Client: The target is an ArsR/SmtB family transcription factor from Actinomycetes.

Target sequence: MDADPAVPDRRPATVAEARALAHPVRLRILRLLGETDLTNRELADVLGRDPATVLHHLRQLVAAGFVEPLDVRRGRRNARERPYRSTGRSWWLSAPEEETPAGPLSEGQRGATAALAALRDELDDAGGDAVVGMARFVLHLSPTDLARLDAELLEVLDRWQLGDAERRDQPAYGGFVLLHELRPGVGPGSPAPD

Starting minibinder: GYGEDFEEITPEAVKEIFEIVEEEFPILNAKEAKEAFDEALAEDPPEAVFEEFLEILIEAHDIYSGGDTTSDLYKLLKKALKKVQ

Here is the predicted structure of the unmutated complex.
């Protein structure tokens, strides 16, 4: 029996949740914790980052409900070490319905920028043969058809997420999907290649 | 010893403390910590950010000093934290 706590219905993220996810270091922490429980020190070592900075980001993720601290265990030099675990919450969130502008970027733009930066770092770590597939495209869609496309993409990902806990002995692959407006063009648009 | 007595905890005081901690424990990176601190200040009330980062530095000191609560640096951190709370 699969004990994976899959939740089929998505809900909009709150502003606080969206803000917590809008940082490349925090996105990388969540992927690492999705694979195994880790302490602040272990995360800092894997990320090649300052341990104090990583702890700051962990505290933000805990406050937003994306990470839970586990019971303290004894570490070296009589210090206490605290492992952390992903709650899995971020998989089931959609874009927030209400956005409050904070600075020059919207909440959606900050989230996308953070995800692109995290992806860049993850690809750099994975090495030169890491890319398995890629698609760049332009589609011309009504708002209704755009909403359908978005929903269909998420449905495909959710179907593959089902049963993922039973496949954890297989290699892990990261992915990223971003649908965005293009600036209104001044010439004819070309459809994406087949 | 670290004889500084911060009459008021300001962003500059906390950034100075990052430098002091890095000098004692070079595995820590004050420049990176300052960047994270500035990002947090842009999003949250200053007093809460000061408290959070001072608590983080106390935890780092515990880890890298092997739990030494008698050092001048530990005393500096605890004193600074009390001024914020």
């Amino acid at each position: 029996m699969d004990a994976d706590p899959a939740v089929p219905d998505r809900r909009p993220a709150t502003v606080a949740e969206a803000r917590a996810l809008a940082h490349p270091v925090r996105l990388r922490i969540l992927r690492l914790l999705g694979e195994t429980d880790l302490t602040n020190r272990e995360l800092a070592d894997v990320l090649g980052r300052d341990p104090a900075t990583v702890l700051h980001h962990l505290r933000q993720l805990v406050a937003a409900g994306f990470v839970e601290p586990l019971d303290v265990r004894r570490g070296r030099r009589n210090a206490r070490e605290r492992p952390y675990r992903s709650t899995g919450r971020s998989w089931w969130l959609s874009a927030p319905e209400e956005e409050t502008p904070a600075g020059p970027l919207s909440e959606g733009q900050r989230g996308a920028t953070a995800a692109l930066a995290a992806l860049r770092d993850e690809l750099d770590d994975a090495g030169g043969d890491a890319v398995v597939g890629m698609a760049r495209f332009v589609l011309h869609l009504s708002p209704t058809d755009l909403a359908r496309l978005d929903a269909e993409l998420l449905e495909v990902l959710d179907r593959w997420q089902l049963g993922d806990a039973e496949r954890r002995d297989q290699p892990a692959y990261g992915g990223f999907v971003l649908l965005h407006e293009l600036r209104p063009g001044v010439g004819p648009g070309s459809p994406a290649p087949d | 010893g670290y004889g500084e007595d911060f009459e008021e905890i300001t962003p500059e005081a906390v950034k100075e403390i990052f430098e002091i901690v890095e000098e004692e424990f070079p595995i820590l990176n004050a420049k990176e910590a300052k960047e994270a601190f500035d990002e947090a200040l842009a999003e949250d009330p200053p007093e809460a950010v000061f408290e959070e980062f001072l608590e983080i530095l106390i935890e780092a000191h515990d880890i890298y000093s092997g739990g030494d609560t008698t050092s001048d640096l530990y005393k500096l951190l605890k004193k600074a934290l009390k001024k914020v709370q």

Consultant: Every structure and outcome here is a computed prediction, not a laboratory measurement.

Client: In binder helix 2, E39 hydrogen-bonds to target H23. How does E39D alter the interaction?

Consultant: The predicted interaction is diminished, and no reliable pose emerges. Aspartate keeps the charge but is one carbon shorter, so it may not reach H23.

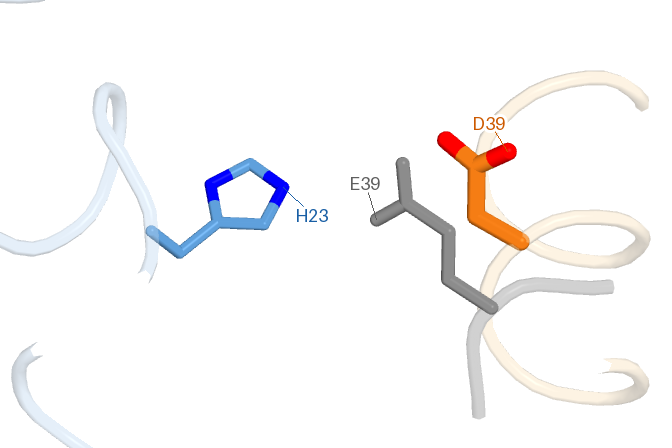
E39D beside target H23, with the old side chain gray, the new one orange and target residues blue. Each close-up shows one of several predicted models, with close polar atoms joined by dashes; some don't hold up in repeat predictions, and the text doesn't count them.

Client: Along the same helix, E43 forms a salt bridge with target R19. Is E43W beneficial, detrimental or neutral?

Consultant: Strongly detrimental in the prediction, which leaves the binder's placement uncertain. Trading a charge pair for a bulky neutral ring is the likely cost.

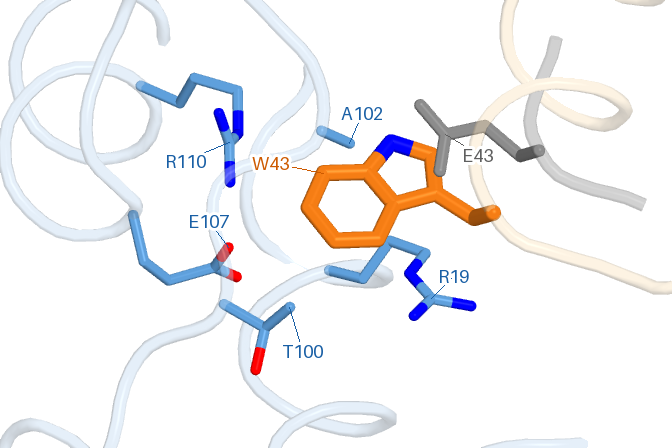
E43W with target R19, E107 and R110.

Client: In binder helix 3, E52 hydrogen-bonds to target H56 and rests against R59. What's the verdict on E52T?

Consultant: Unfavourable, with much weaker predicted binding and no dependable pose. Threonine probably lacks the length and negative charge that suit this basic patch.

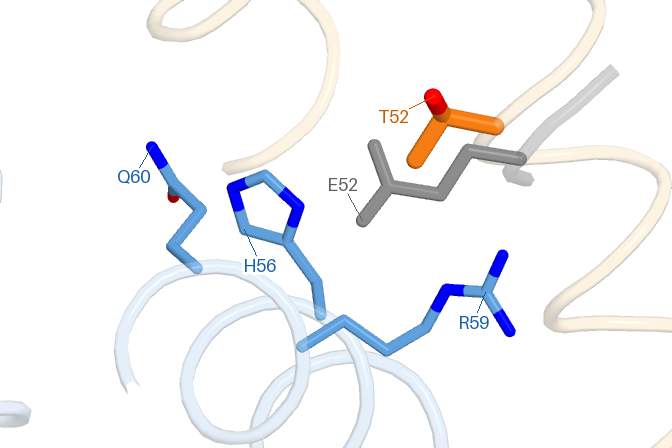
E52T with target H56, R59 and Q60.

Client: Next door, binder F53 lies against target H56. Which direction does binding move with F53W?

Consultant: Sharply upward, as modelled. W53 keeps target H56 and adds A52, suggesting that the larger ring covers more of the target helix. This mutant becomes the working design.

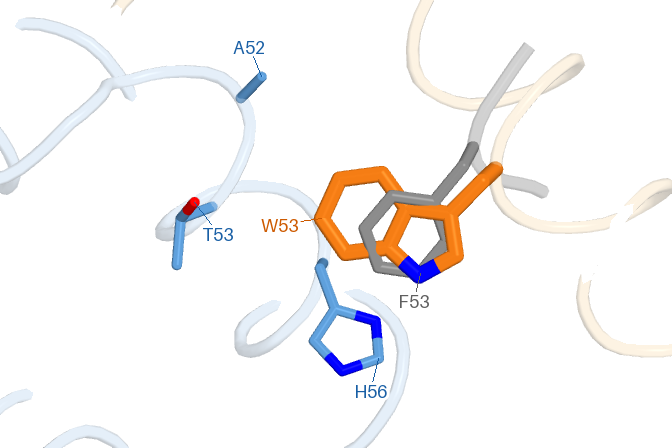
F53W with target A52, T53 and H56.

Client: A60, in binder helix 3, only grazes target L55. Does A60W compromise binding?

Consultant: Yes, predicted binding is compromised. W60 reaches target P51 and A52, while binder L28 loses P51. So large a ring may crowd its neighbours.

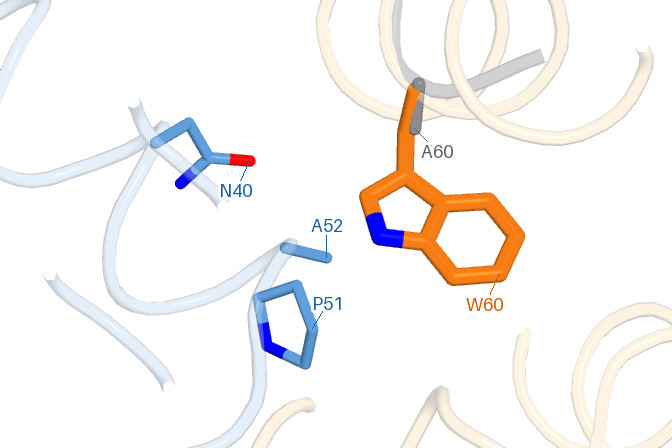
A60W with target N40, P51 and A52.

Client: Further along that helix, Y64 sits against target P51. What consequence does Y64I have?

Consultant: Binding is expected to become much weaker, with no convincing pose. Aromatic rings stack well on proline, and branched isoleucine may be a poor substitute.

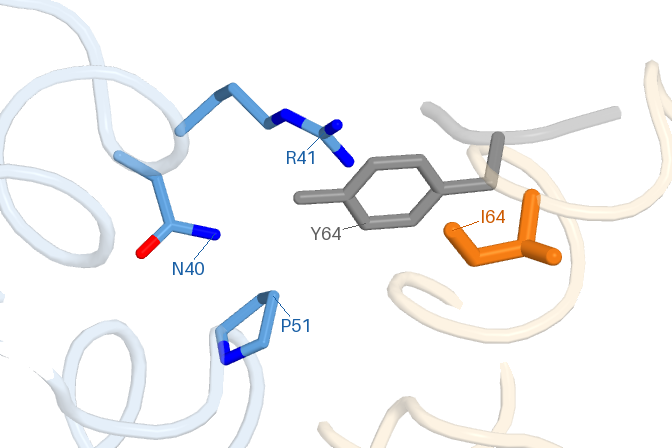
Y64I with target N40, R41 and P51.

Client: Binder E39 hydrogen-bonds to target H23, and binder W53 covers target A52 and H56. How does E39Q/W53L alter the interaction?

Consultant: The modelled interaction is greatly diminished, and the pose is unresolved. Losing the charge, the broad ring or both could be responsible.

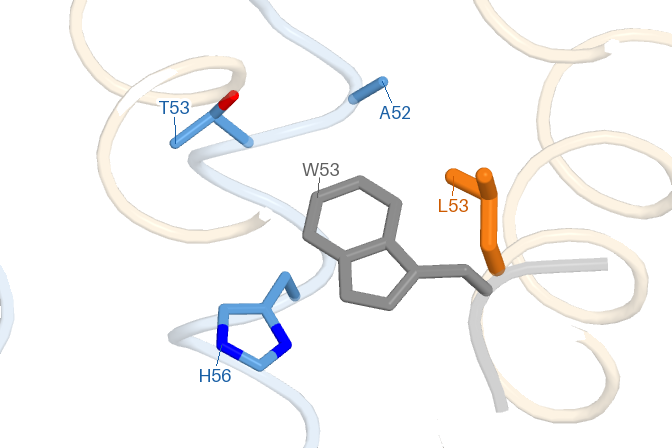
W53L laid onto the earlier design's pose, with target A52, T53 and H56.

Client: E32, in binder helix 2, touches target R49, D50 and T53, with a salt bridge to R49 and a hydrogen bond to D50's backbone. Binder E59 touches target L55 and pairs with R59. Which label fits E32I/E59S?

Consultant: Highly detrimental, by prediction, without a trustworthy pose. Both mutations remove acids that face target arginines, a plausible cause, though their shares can't be separated.

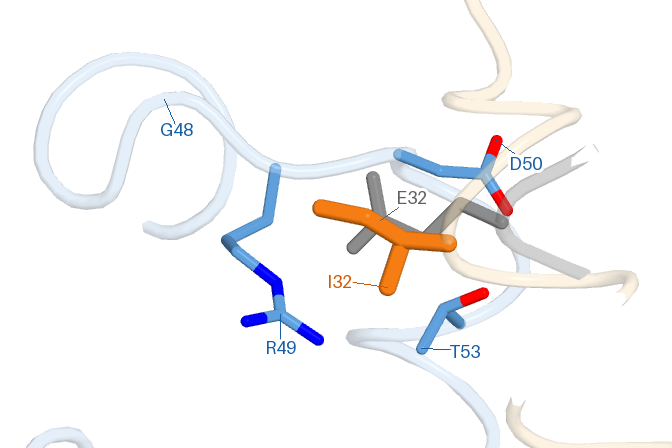
E32I laid onto the earlier design's pose, with target R49, D50 and T53.

Client: In binder helix 3, I56 nestles among target A52, L55, H56 and R59, sharing L55 and R59 with binder E59. What's the verdict on I56L/E59D?

Consultant: Unfavourable: computed binding is far weaker, with no settled pose. Both mutations are conservative, so branching or reach may matter here, but neither is tested alone.

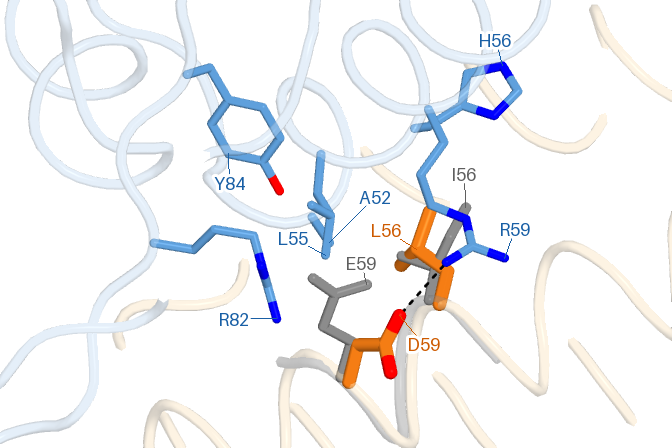
I56L/E59D with target A52, L55, H56 and R59.

Client: Binder loop residue L28 contacts target P51 and A52, while I63 in helix 3 brushes target N40, A79 and R80. Which way does binding move with L28Q/I63Y?

Consultant: Steeply downward in the prediction. Q28 keeps both contacts and hydrogen-bonds to A52's backbone, and Y63 lies against target R80 and E81. However, binder Y64 loses target P51, so the new contacts may come at the expense of existing packing.

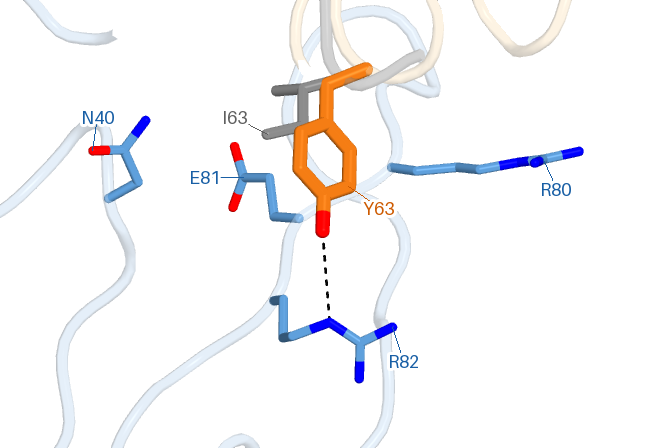
I63Y with target N40, R80, E81 and R82.

Client: F50, in binder helix 3, makes no consistent contact with the target. Does F50I compromise binding?

Consultant: It doesn't; it strengthens predicted binding. I50 has no consistent target contact either, so contacts don't explain the gain. The working design now carries F50I/F53W.

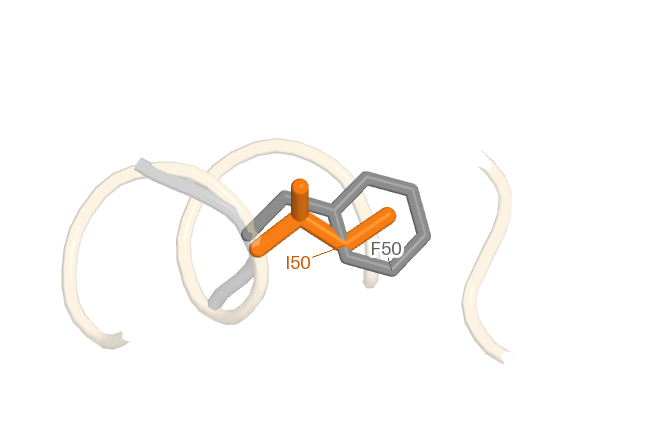
F50I, with no target residue near enough to draw.

Client: Binder I63 now skims target N40, R41 and A79. What consequence does I63H have?

Consultant: Modelled binding becomes much weaker. H63 only brushes target A79 and R80. Elsewhere, binder I27 gains a backbone hydrogen bond with target A52, but binder L28 loses target P51, and binder N29 loses its hydrogen bond to target D50. Binder E32 stops packing against target R49 and sits near the like-charged D50. The cost may lie in this wider shift.

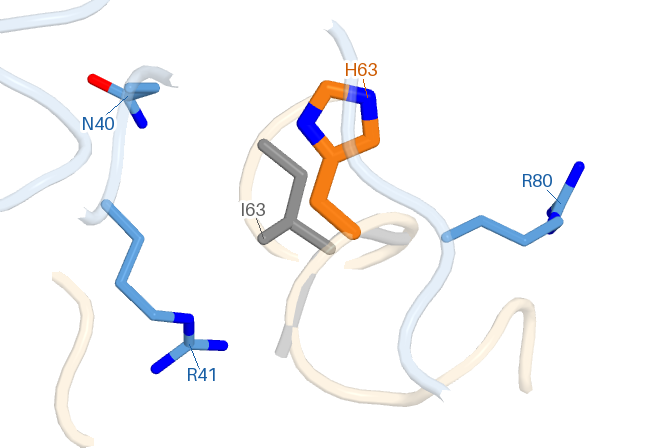
I63H with target N40, R41 and R80.

Client: Binder loop residue N29 rests on target D50 and hydrogen-bonds to it through the backbone. Binder E59 meets target L55 and R59. How does N29K/E59I alter the interaction?

Consultant: The predicted interaction is severely diminished, with no clear pose. Lysine may be repelled by target R49, and isoleucine cannot keep the salt bridge to R59. Either could contribute.

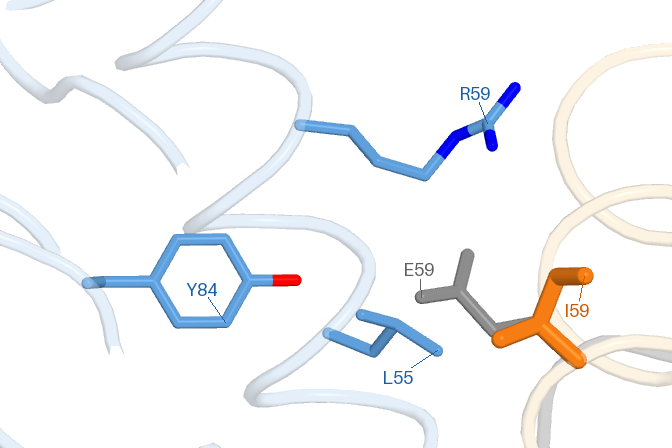
E59I laid onto the earlier design's pose, with target L55, R59 and Y84.

Client: A36, in binder helix 2, touches target T53. Binder E52 now pairs with target R59 and hydrogen-bonds to Q60. How would you label A36Q/E52L?

Consultant: Very detrimental, as computed. Q36 meets target H56 instead, and L52 touches R59 without either polar bond. Binder I27 and A60 gain contact with target A52, but binder L28 loses P51. Binder E32 loses its R49 packing and its hydrogen bond to D50, and nears D50's negative charge. Lost polar bonds or added bulk at binder position 36 may shift the interface.

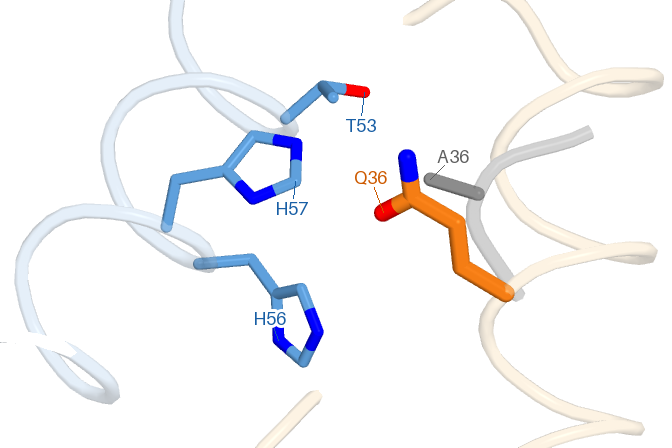
A36Q with target T53, H56 and H57.

Client: Back to binder N29, which sits against target D50. What's the verdict on N29R?

Consultant: Unfavourable, with far weaker expected binding and no reliable placement. D50 might seem to invite a positive charge, but a long basic side chain may fit poorly beside target R49. That is also consistent with the lysine mutant.

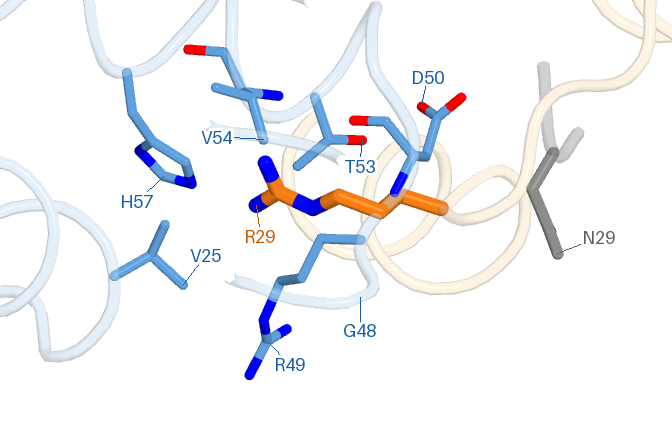
N29R laid onto the earlier design's pose, with target R49, D50 and T53.

Client: Binder I56 contacts target A52, L55, H56 and R59, and binder A60 hardly reaches L55. Which direction does binding move with I56V/A60L?

Consultant: Upward, in the prediction, so both mutations join the working design. V56 keeps all but R59, and L60 settles against target P51 and A52. Binder E52 gains packing with target H56 and R59, plus a hydrogen bond to H56, while binder L28 and E32 lose target P51 and T53 respectively. Leucine may fill space that tryptophan overfills, with valine making room, but neither mutation can be credited alone.

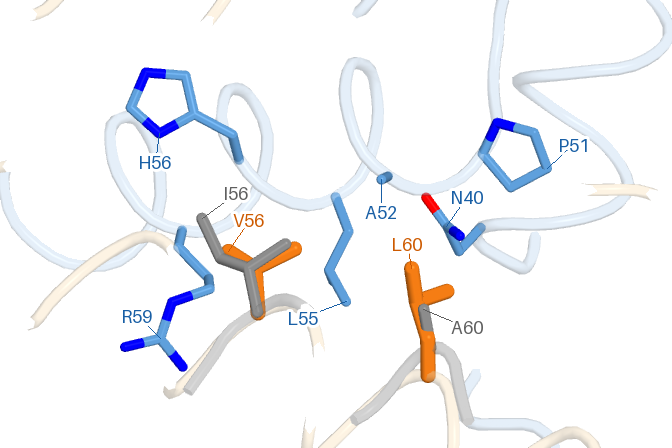
I56V/A60L with target P51, A52, L55, H56 and R59.

Client: Which design ranks best overall?

Consultant: The F50I/F53W/I56V/A60L mutant, which ranks far above the start and has a confidently predicted interface.

Its sequence: GYGEDFEEITPEAVKEIFEIVEEEFPILNAKEAKEAFDEALAEDPPEAVIEEWLEVLIELHDIYSGGDTTSDLYKLLKKALKKVQ

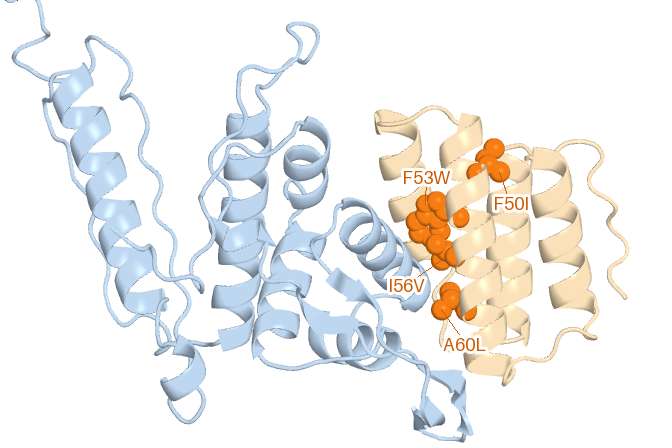
The final complex, with the target pale blue, the binder pale orange and side chains that differ from the start as orange spheres.

Client: What does this target want from a binder?

Consultant: The predictions favour a hydrophobic centre on binder helix 3. W53 covers target A52, T53 and H56, while the V56 and L60 pair spans target P51, A52, L55 and H56. Isoleucine is preferred to phenylalanine at binder position 50, for reasons the contacts don't reveal.

Around that centre, they favour glutamates: binder E32 by target R49 and the D50 backbone, E39 at target H23, and E52, E55 and E59 around target R59. They also favour keeping binder N29, I63, the aromatic Y64 and the acidic E43, although in the final model Y64 lies against target R41, and binder D44 supplies the salt bridge to R19.

On the binder, they argue against shortening E39 or E52, a long basic residue at 29, tryptophan at 43 or 60, histidine at 63 and isoleucine at 64.